The starting design was a 63-residue helical minibinder, set against a nitroreductase domain-containing protein from Pseudomonadota.

Target sequence: MSIAALHAARTKLMADAPLNAFWQARYSRSARHLVGYKRAVSATDFPFVSYSPALSTRAKQVGGWHQERVAIVVGVHEPDITNDVFDGITQLAVAEQLIFNCLETGDLGAGAIYLGEARVIHDLAIRHPFHEIEISMLLGWR

Starting binder: MPTNEEIVERGKKVVKVFPGLKDAYELFVEHMDADDDDDDDGFFLAIFKRAFRRIIRRLAKKL

Structure prediction before any mutation:
Amino acid sequence: MSIAALHAARTKLMADAPLNAFWQARYSRSARHLVGYKRAVSATDFPFVSYSPALSTRAKQVGGWHQERVAIVVGVHEPDITNDVFDGITQLAVAEQLIFNCLETGDLGAGAIYLGEARVIHDLAIRHPFHEIEISMLLGWR
Amino acid sequence: MPTNEEIVERGKKVVKVFPGLKDAYELFVEHMDADDDDDDDGFFLAIFKRAFRRIIRRLAKKL
């Protein structure tokens, strides 16, 4: 696992203007960007984006390149339900798209690239009014 | 689907604008015609080539 590639993704998302505007519009503050995961238990723990290694594969290097699967968990606090739709799920769908729009340009900086192969574990609203999704993806670096 | 040669030509233009992709471009050119076997490191090349093609197609549209 290279902490540098995970940090490159974090740095890019922290600087992403559309994502920052989304947090400001909803919360009047920036999201907390954590390396590691902590279960959020109060409204002030939100919004957050957490980054952690998810899966390492020990494989032969090709051209000095490495890859690793990382997990990005996005958390929102939203007590409202509109027309039988959890608004927290709607917020997470928007945040998901903004994160992919940012990362799918490919160049993460610091020699890291977005390799894709993304998977999303969607929120089941079990912890309402707290809602979370987990996005996992492959990152490459040299 | 663009051919390897099309990705190489578009990639030359993209790397001039996005120099952080130069190392990835060189890896693609070196391995674009390689057989992507199912061994452990073959999965990386297949994934990498697919990702690089996608990145070049996306960025070339912006040029």

The binder leaned on the target with its second and third helices. Its A24, L27 and F44 gathered around target W65, while H31, D41, F44 and L45 met target V62. Along helix 3, I47, F48 and A51 rested on the target's L138, I113 and L115, respectively. Salt bridges joined binder D23, R50 and R58 to target R142, E117 and E104. All structures and binding effects described here were computed, and none was tested by experiment.

## Variant 1: A24P, L27F, K62Q

With A24P, L27F and K62Q, the design was expected to be a much weaker binder, and it could not be placed reliably. A24 and L27 had both rested on target W65, whereas K62 only grazed target T105. Proline may have distorted helix 2, or phenylalanine crowded the tryptophan.

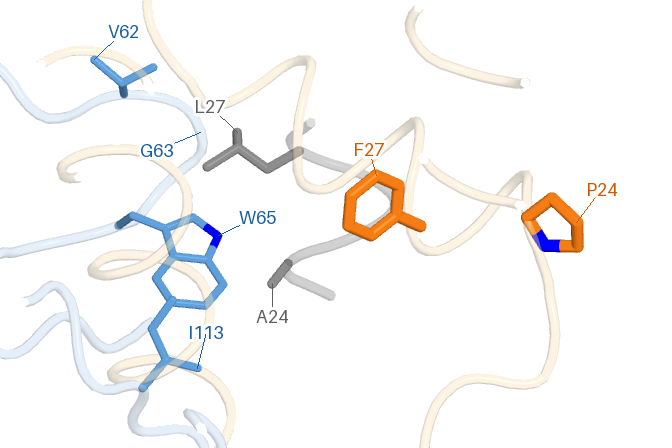
A24P and L27F overlaid on the earlier pose, with old side chains in gray, new ones in orange and target V62, G63, W65 and I113 in blue. Throughout, dashed lines are the polar contacts of just the one model drawn; the text goes by what most predictions agree on, which may be fewer bonds.

## Variant 2: D40E, D41E, R50K

D40E, D41E and R50K improved the modelled interface, and all three helix 3 changes entered the running best. E40 just reached target A59, E41 kept target V62 but let go of K60, and K50 lacked the arginine's salt bridge to target E117. Glutamate's extra length may have suited this target loop, though the contacts offered no clear explanation.

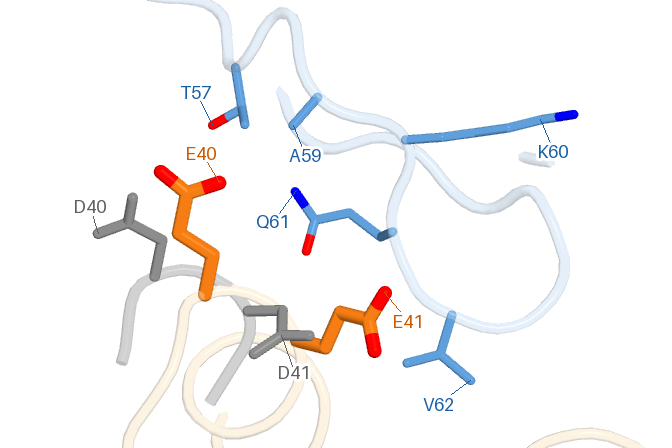
D40E and D41E beside target A59, K60, Q61 and V62.

## Variant 3: I47D

On its own, I47D was predicted to be strongly deleterious. The isoleucine had lain against target L138, and no dependable binding position emerged with aspartate. Burying a charge beside a leucine probably cost too much, since the carboxylate would shed water without gaining a partner.

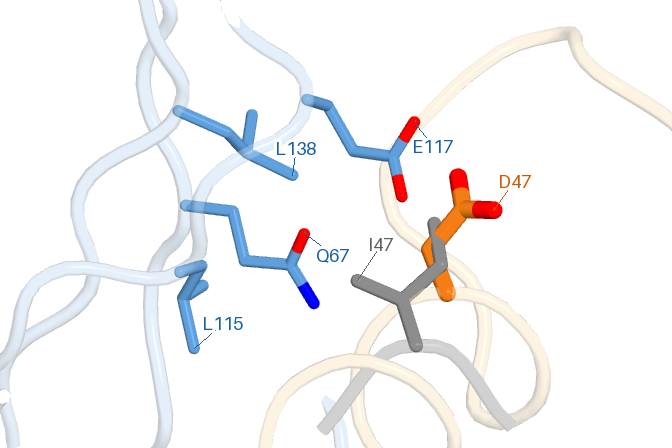
I47D among target Q67, L115, E117 and L138.

## Variant 4: A24V

The modelled interface deteriorated sharply with A24V, leaving the binder's placement uncertain. Alanine had fitted against target W65. Valine adds only two methyl groups, so the result suggested a very tight space, although its lower preference for helices could also have mattered.

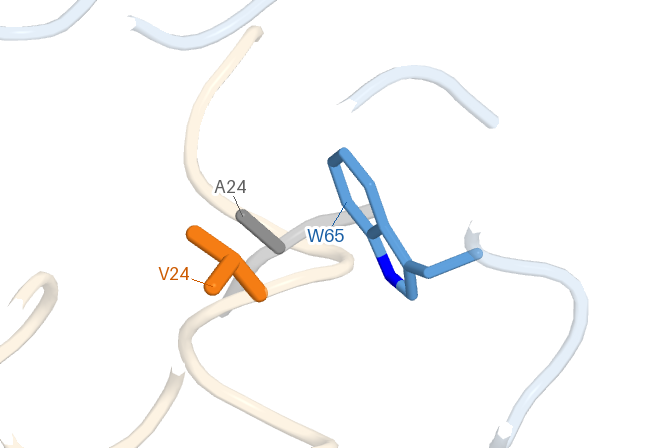
A24V next to target W65.

## Variant 5: F18K, E41I, F48I

Combining F18K, E41I and F48I was expected to give a weaker binder. Position 18 still brushed target D107, and I41 retained target V62. F48 had touched target W65 and I113 in the running best, but I48 met L115 instead, while binder D23 gained contact with W65. The branched isoleucine may have filled this site less well.

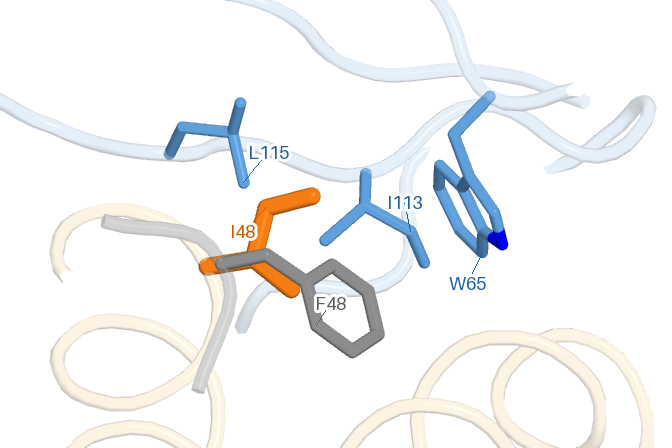
F48I with target W65, I113 and L115.

## Variant 6: E40F, F44W, A51P

E40F, F44W and A51P were together predicted to be highly deleterious, and no convincing complex formed. E40 had skimmed target A59, F44 had covered W65 and Q67, and A51 had sat on L115. Proline within helix 3 was a plausible cause, as was the added aromatic bulk.

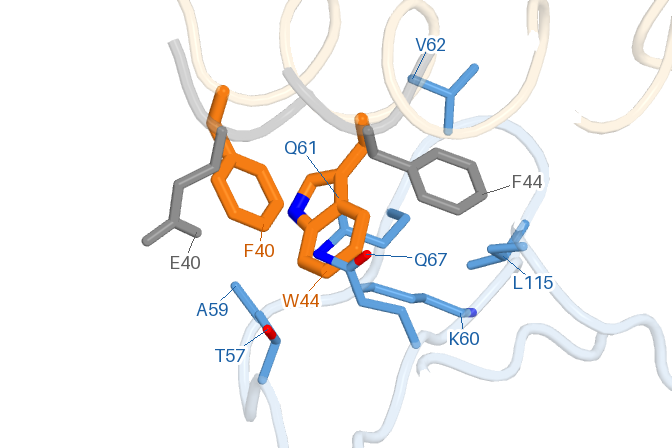
F44W and E40F superimposed on the earlier pose, near target A59, Q61, V62 and Q67.

## Variant 7: G20R, F48Y, R58K

After G20R, F48Y and R58K, the modelled interface deteriorated greatly. Where glycine had grazed target G111, R20 formed a salt bridge to D107 and touched G109. Y48 retained target W65 and I113. K58 paired with target E104 and met T105, but lacked the arginine's hydrogen bond to the E104 backbone. These contacts did not explain the drop; perhaps the tyrosine hydroxyl was poorly suited to its nonpolar surroundings.

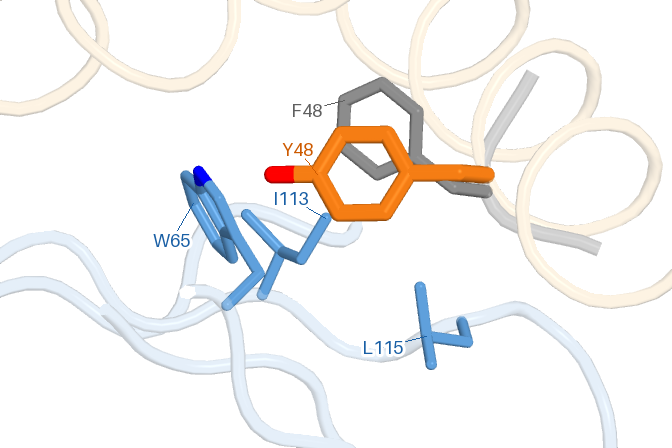
F48Y beside target W65, I113 and L115.

## Variant 8: L45P

A far weaker binder was expected from L45P, whose position on the target was unresolved. Leucine had supplied a hydrophobic contact with target V62. Proline has less reach and cannot donate a backbone hydrogen bond, so it likely disturbed both that contact and helix 3.

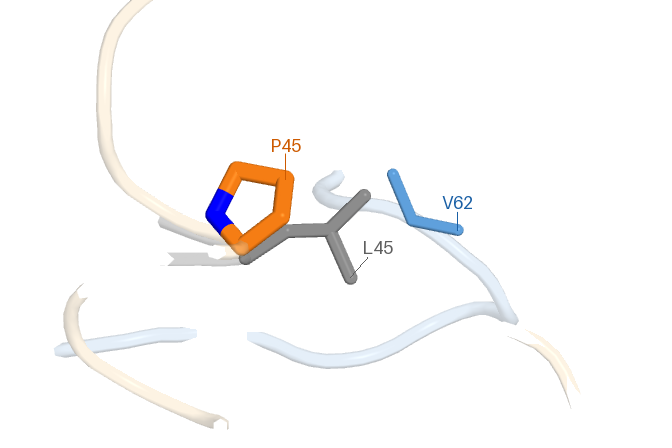
L45P mapped onto the earlier pose beside target V62.

## Variant 9: L21R, E41F, L45K

The changes L21R, E41F and L45K were predicted to be severely deleterious. L21 had leaned on target D107, and E41 and L45 on target V62, but the variant had no trustworthy placement. Exchanging two leucines for charged residues may have undermined hydrophobic packing, even with an acidic partner near R21.

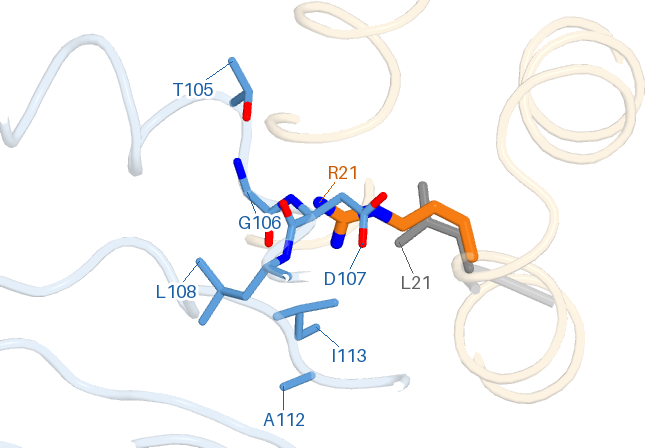
L21R overlaid on the earlier pose, with target G106, D107, L108 and I113.

## Variant 10: E41D

Restoring the original aspartate through E41D made the modelled interface deteriorate drastically. E41 had contacted target V62, and the shorter acid left the complex ill defined. Reach seemed to matter in this sequence context, although D41 had touched V62 in the starting design.

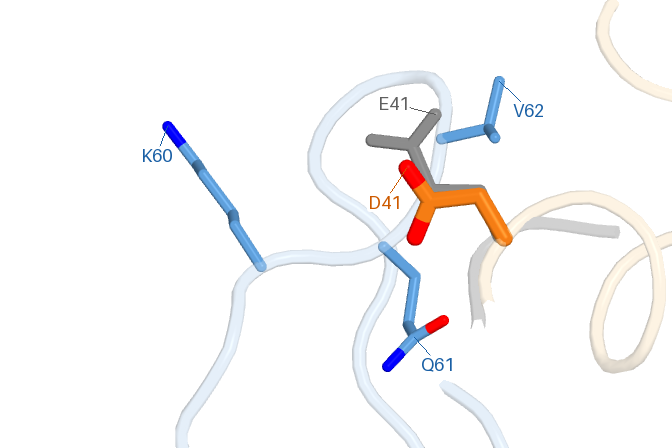
E41D placed on the earlier pose near target K60, Q61 and V62.

## Variant 11: V17K

V17K was predicted to be beneficial and joined the running best. Neither valine nor lysine at this helix 1 position made lasting contact with the target, and binder R58 lost its hydrogen bond to the target E104 backbone. The contacts left the gain unexplained, though lysine may have suited the helix or the solvent better.

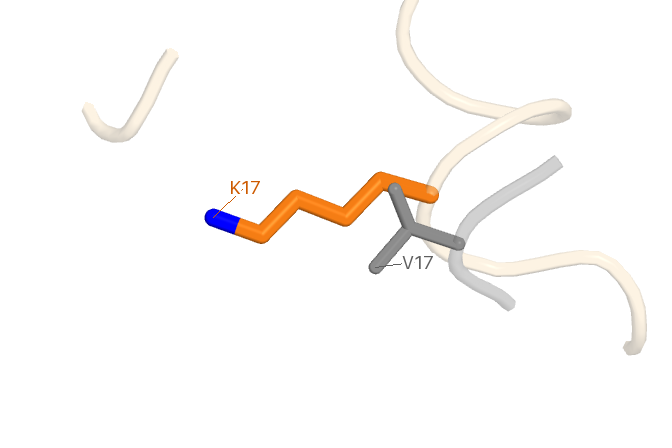
V17K, with no target residue near enough to be shown.

## Variant 12: D23Q, F44S, L45I

The variant carrying D23Q, F44S and L45I was expected to be a much weaker binder. Q23 stayed against target R142 without the salt bridge. F44 had spanned target Q61, V62, W65 and Q67, whereas S44 made only a backbone hydrogen bond with Q67. I45 scarcely reached target V62, and E41 lost it. Binder F43 picked up target V62, W65 and H66, apparently without making up for these losses.

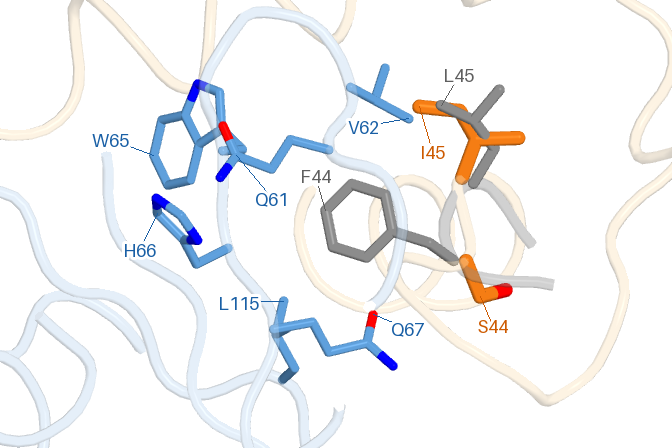
F44S and L45I facing target Q61, V62, W65 and Q67.

## Variant 13: K22Q, E40D, R57L

The modelled interface deteriorated with K22Q, E40D and R57L. Positions 22 and 57 had no consistent target partner before or after. E40 hydrogen-bonded to target Q61 in the running best, but D40 merely brushed it. Binder K50, which by then paired with target E117, also lost that salt bridge. Either polar loss could have contributed.

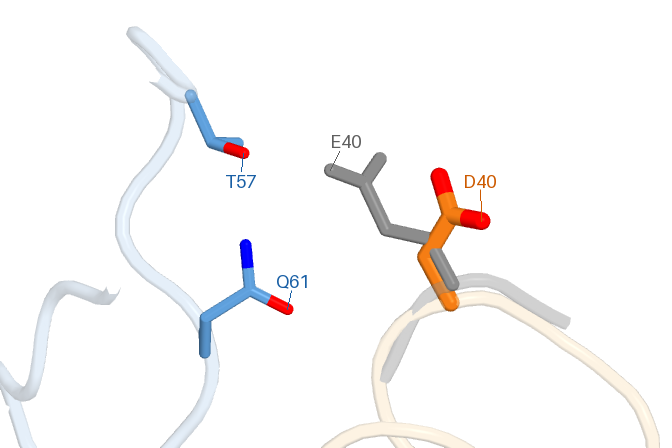
E40D near target T57 and Q61.

## Variant 14: G20R, F48Y, R54K

As a set, G20R, F48Y and R54K were predicted to be strongly deleterious, with no reliable bound arrangement. G20 had lightly touched target D107, F48 had met I113, and R54 had lain on Y114. This second setback for G20R with F48Y cast suspicion on the pair without separating their effects.

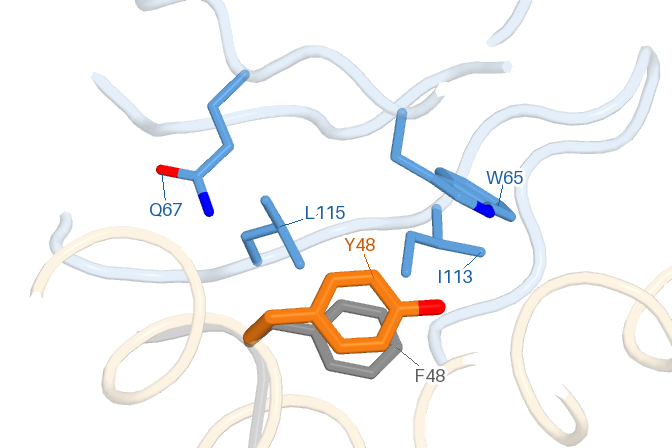
F48Y among target W65, Q67, I113 and L115.

## Variant 15: A24S, L27I, E41G

A24S, L27I and E41G caused a large deterioration in the modelled interface, and the binder's position became doubtful. The first two altered the nonpolar surface facing target W65. The third removed a side chain that had met target V62, and flexible glycine may also have loosened helix 3.

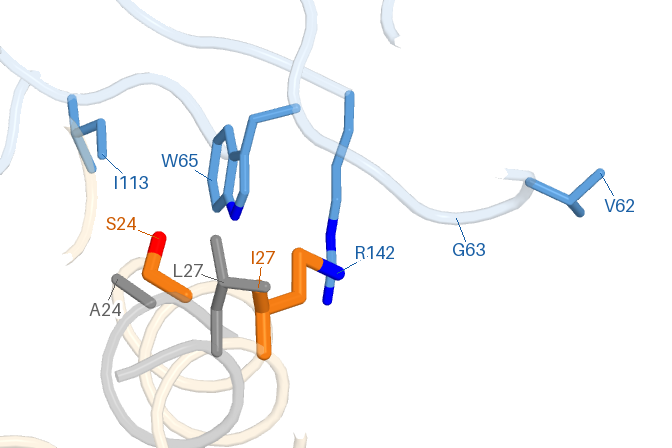
A24S and L27I with target V62, W65, I113 and R142.

## Variant 16: D23V, L45R, F48T

Introducing D23V, L45R and F48T was expected to produce a far weaker binder, and no credible placement was found. Valine could not replace D23's salt bridge to target R142. Arginine put a charge where L45 had met target V62, and threonine offered target I113 less nonpolar surface than F48. Any of these might have been costly.

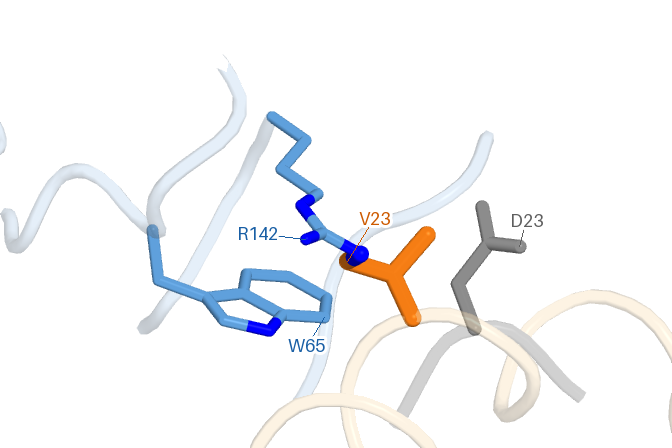
D23V beside target W65 and R142.

## Variant 17: F18H, F43K, F48L

With F18H, F43K and F48L, the design was expected to be a stronger binder and became the running best. H18 gained a glancing contact with target D107, while position 43 stayed off the interface. L48 rested on target W65, whereas F48 had met I113. Binder D23 also reached W65, though F44 lost target V62. A closer fit around the tryptophan may have helped, but no change was tested alone.

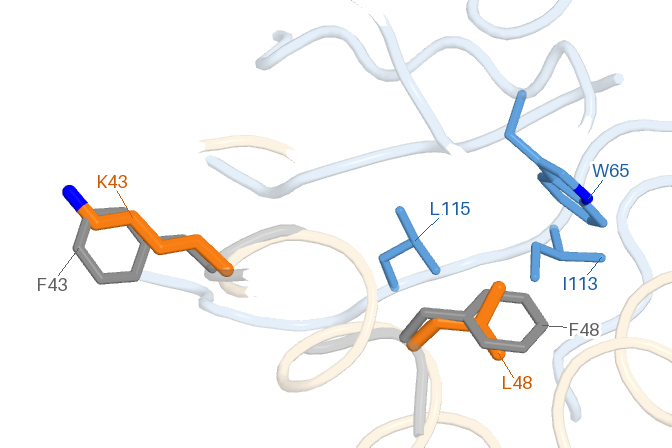
F48L and F43K, shown with target W65, I113 and L115.

## Variant 18: E40D, E41D, F44N

Under E40D, E41D and F44N, the modelled interface deteriorated steeply. Position 40 lost target A59, and position 41 moved from V62 to Q61. N44 hydrogen-bonded to target Q67 but gave up the ring's contacts with Q61 and W65. Binder D23 and A24 also left W65, E26 and L27 engaged target R142, and I47 traded target E117 for Q67. The new contacts seemed a poor exchange for covering W65.

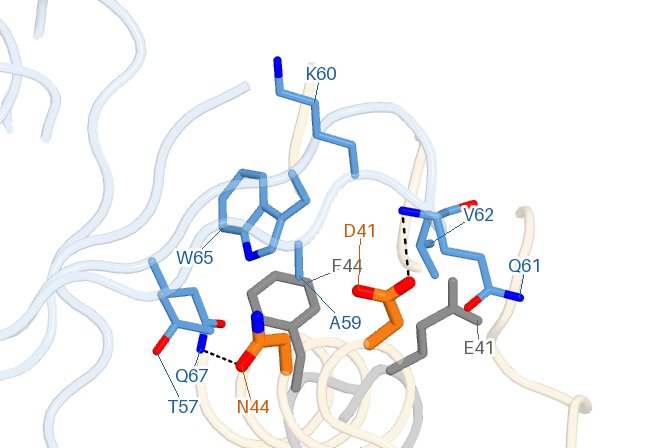
F44N and E41D near target Q61, V62, W65 and Q67.

## Variant 19: D23N, F44V, R58E

The combination of D23N, F44V and R58E was predicted to be highly deleterious. N23 touched target R142 without a salt bridge, V44 met target A59 and Q67, and neither retained W65. R58 had held target E104 and the N101 backbone, but E58 held neither, plausibly because like charges repel. Binder I47 and K50 both lost target E117, while R54 gained a hydrogen bond to the E104 backbone.

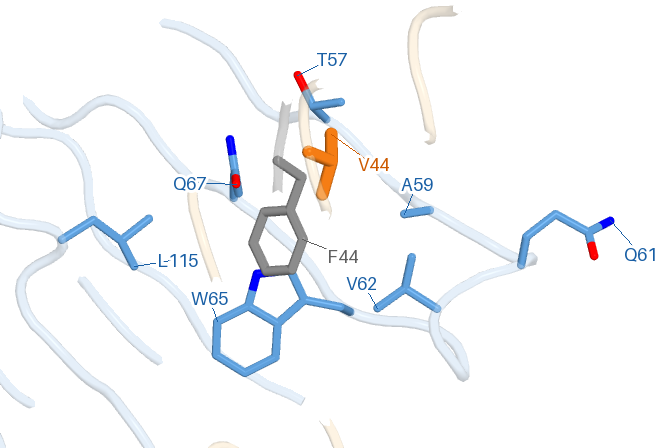
F44V among target A59, Q61, W65 and Q67.

## What the target wants

The best design overall was variant 17, expected to be a much stronger binder than the start and modelled with a confident interface. It carried V17K, F18H, D40E, D41E, F43K, F48L and R50K.

Final binder: MPTNEEIVERGKKVVKKHPGLKDAYELFVEHMDADDDDDEEGKFLAILKKAFRRIIRRLAKKL

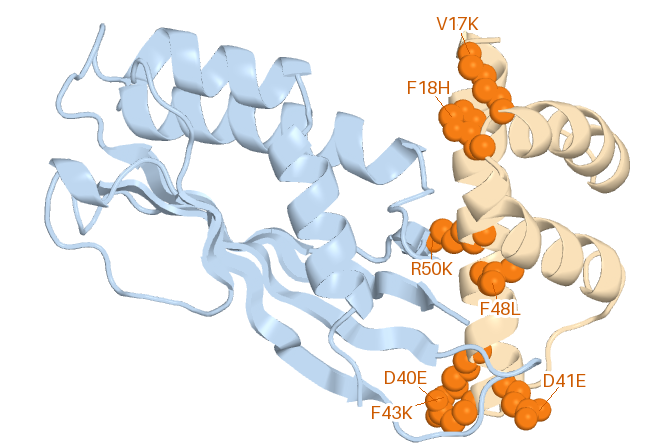
The whole final complex, with the target in pale blue, the binder in pale orange and side chains that differ from the start as orange spheres.

The predictions favored a close, mostly nonpolar fit around target W65: a small alanine at binder position 24, leucines at 27 and 48, and phenylalanine at 44. Hydrophobic L45, I47 and A51 extended this surface across target V62, L138 and L115. Single changes supported A24, L45 and I47, while the other preferences were inferred from combinations.

Around that patch, the models favored complementary charges, with binder D23 facing target R142, K50 facing E117 and R58 facing E104. They also preferred glutamate to aspartate at binder positions 40 and 41, beside target A59 and V62, with the more direct evidence at 41.

The predictions argued against proline in the contacting helices, added bulk at binder position 24, and charge at the hydrophobic positions 21, 45 and 47. Every variant that replaced F44, or put a hydroxyl-bearing side chain at 48, was also expected to be a much weaker binder.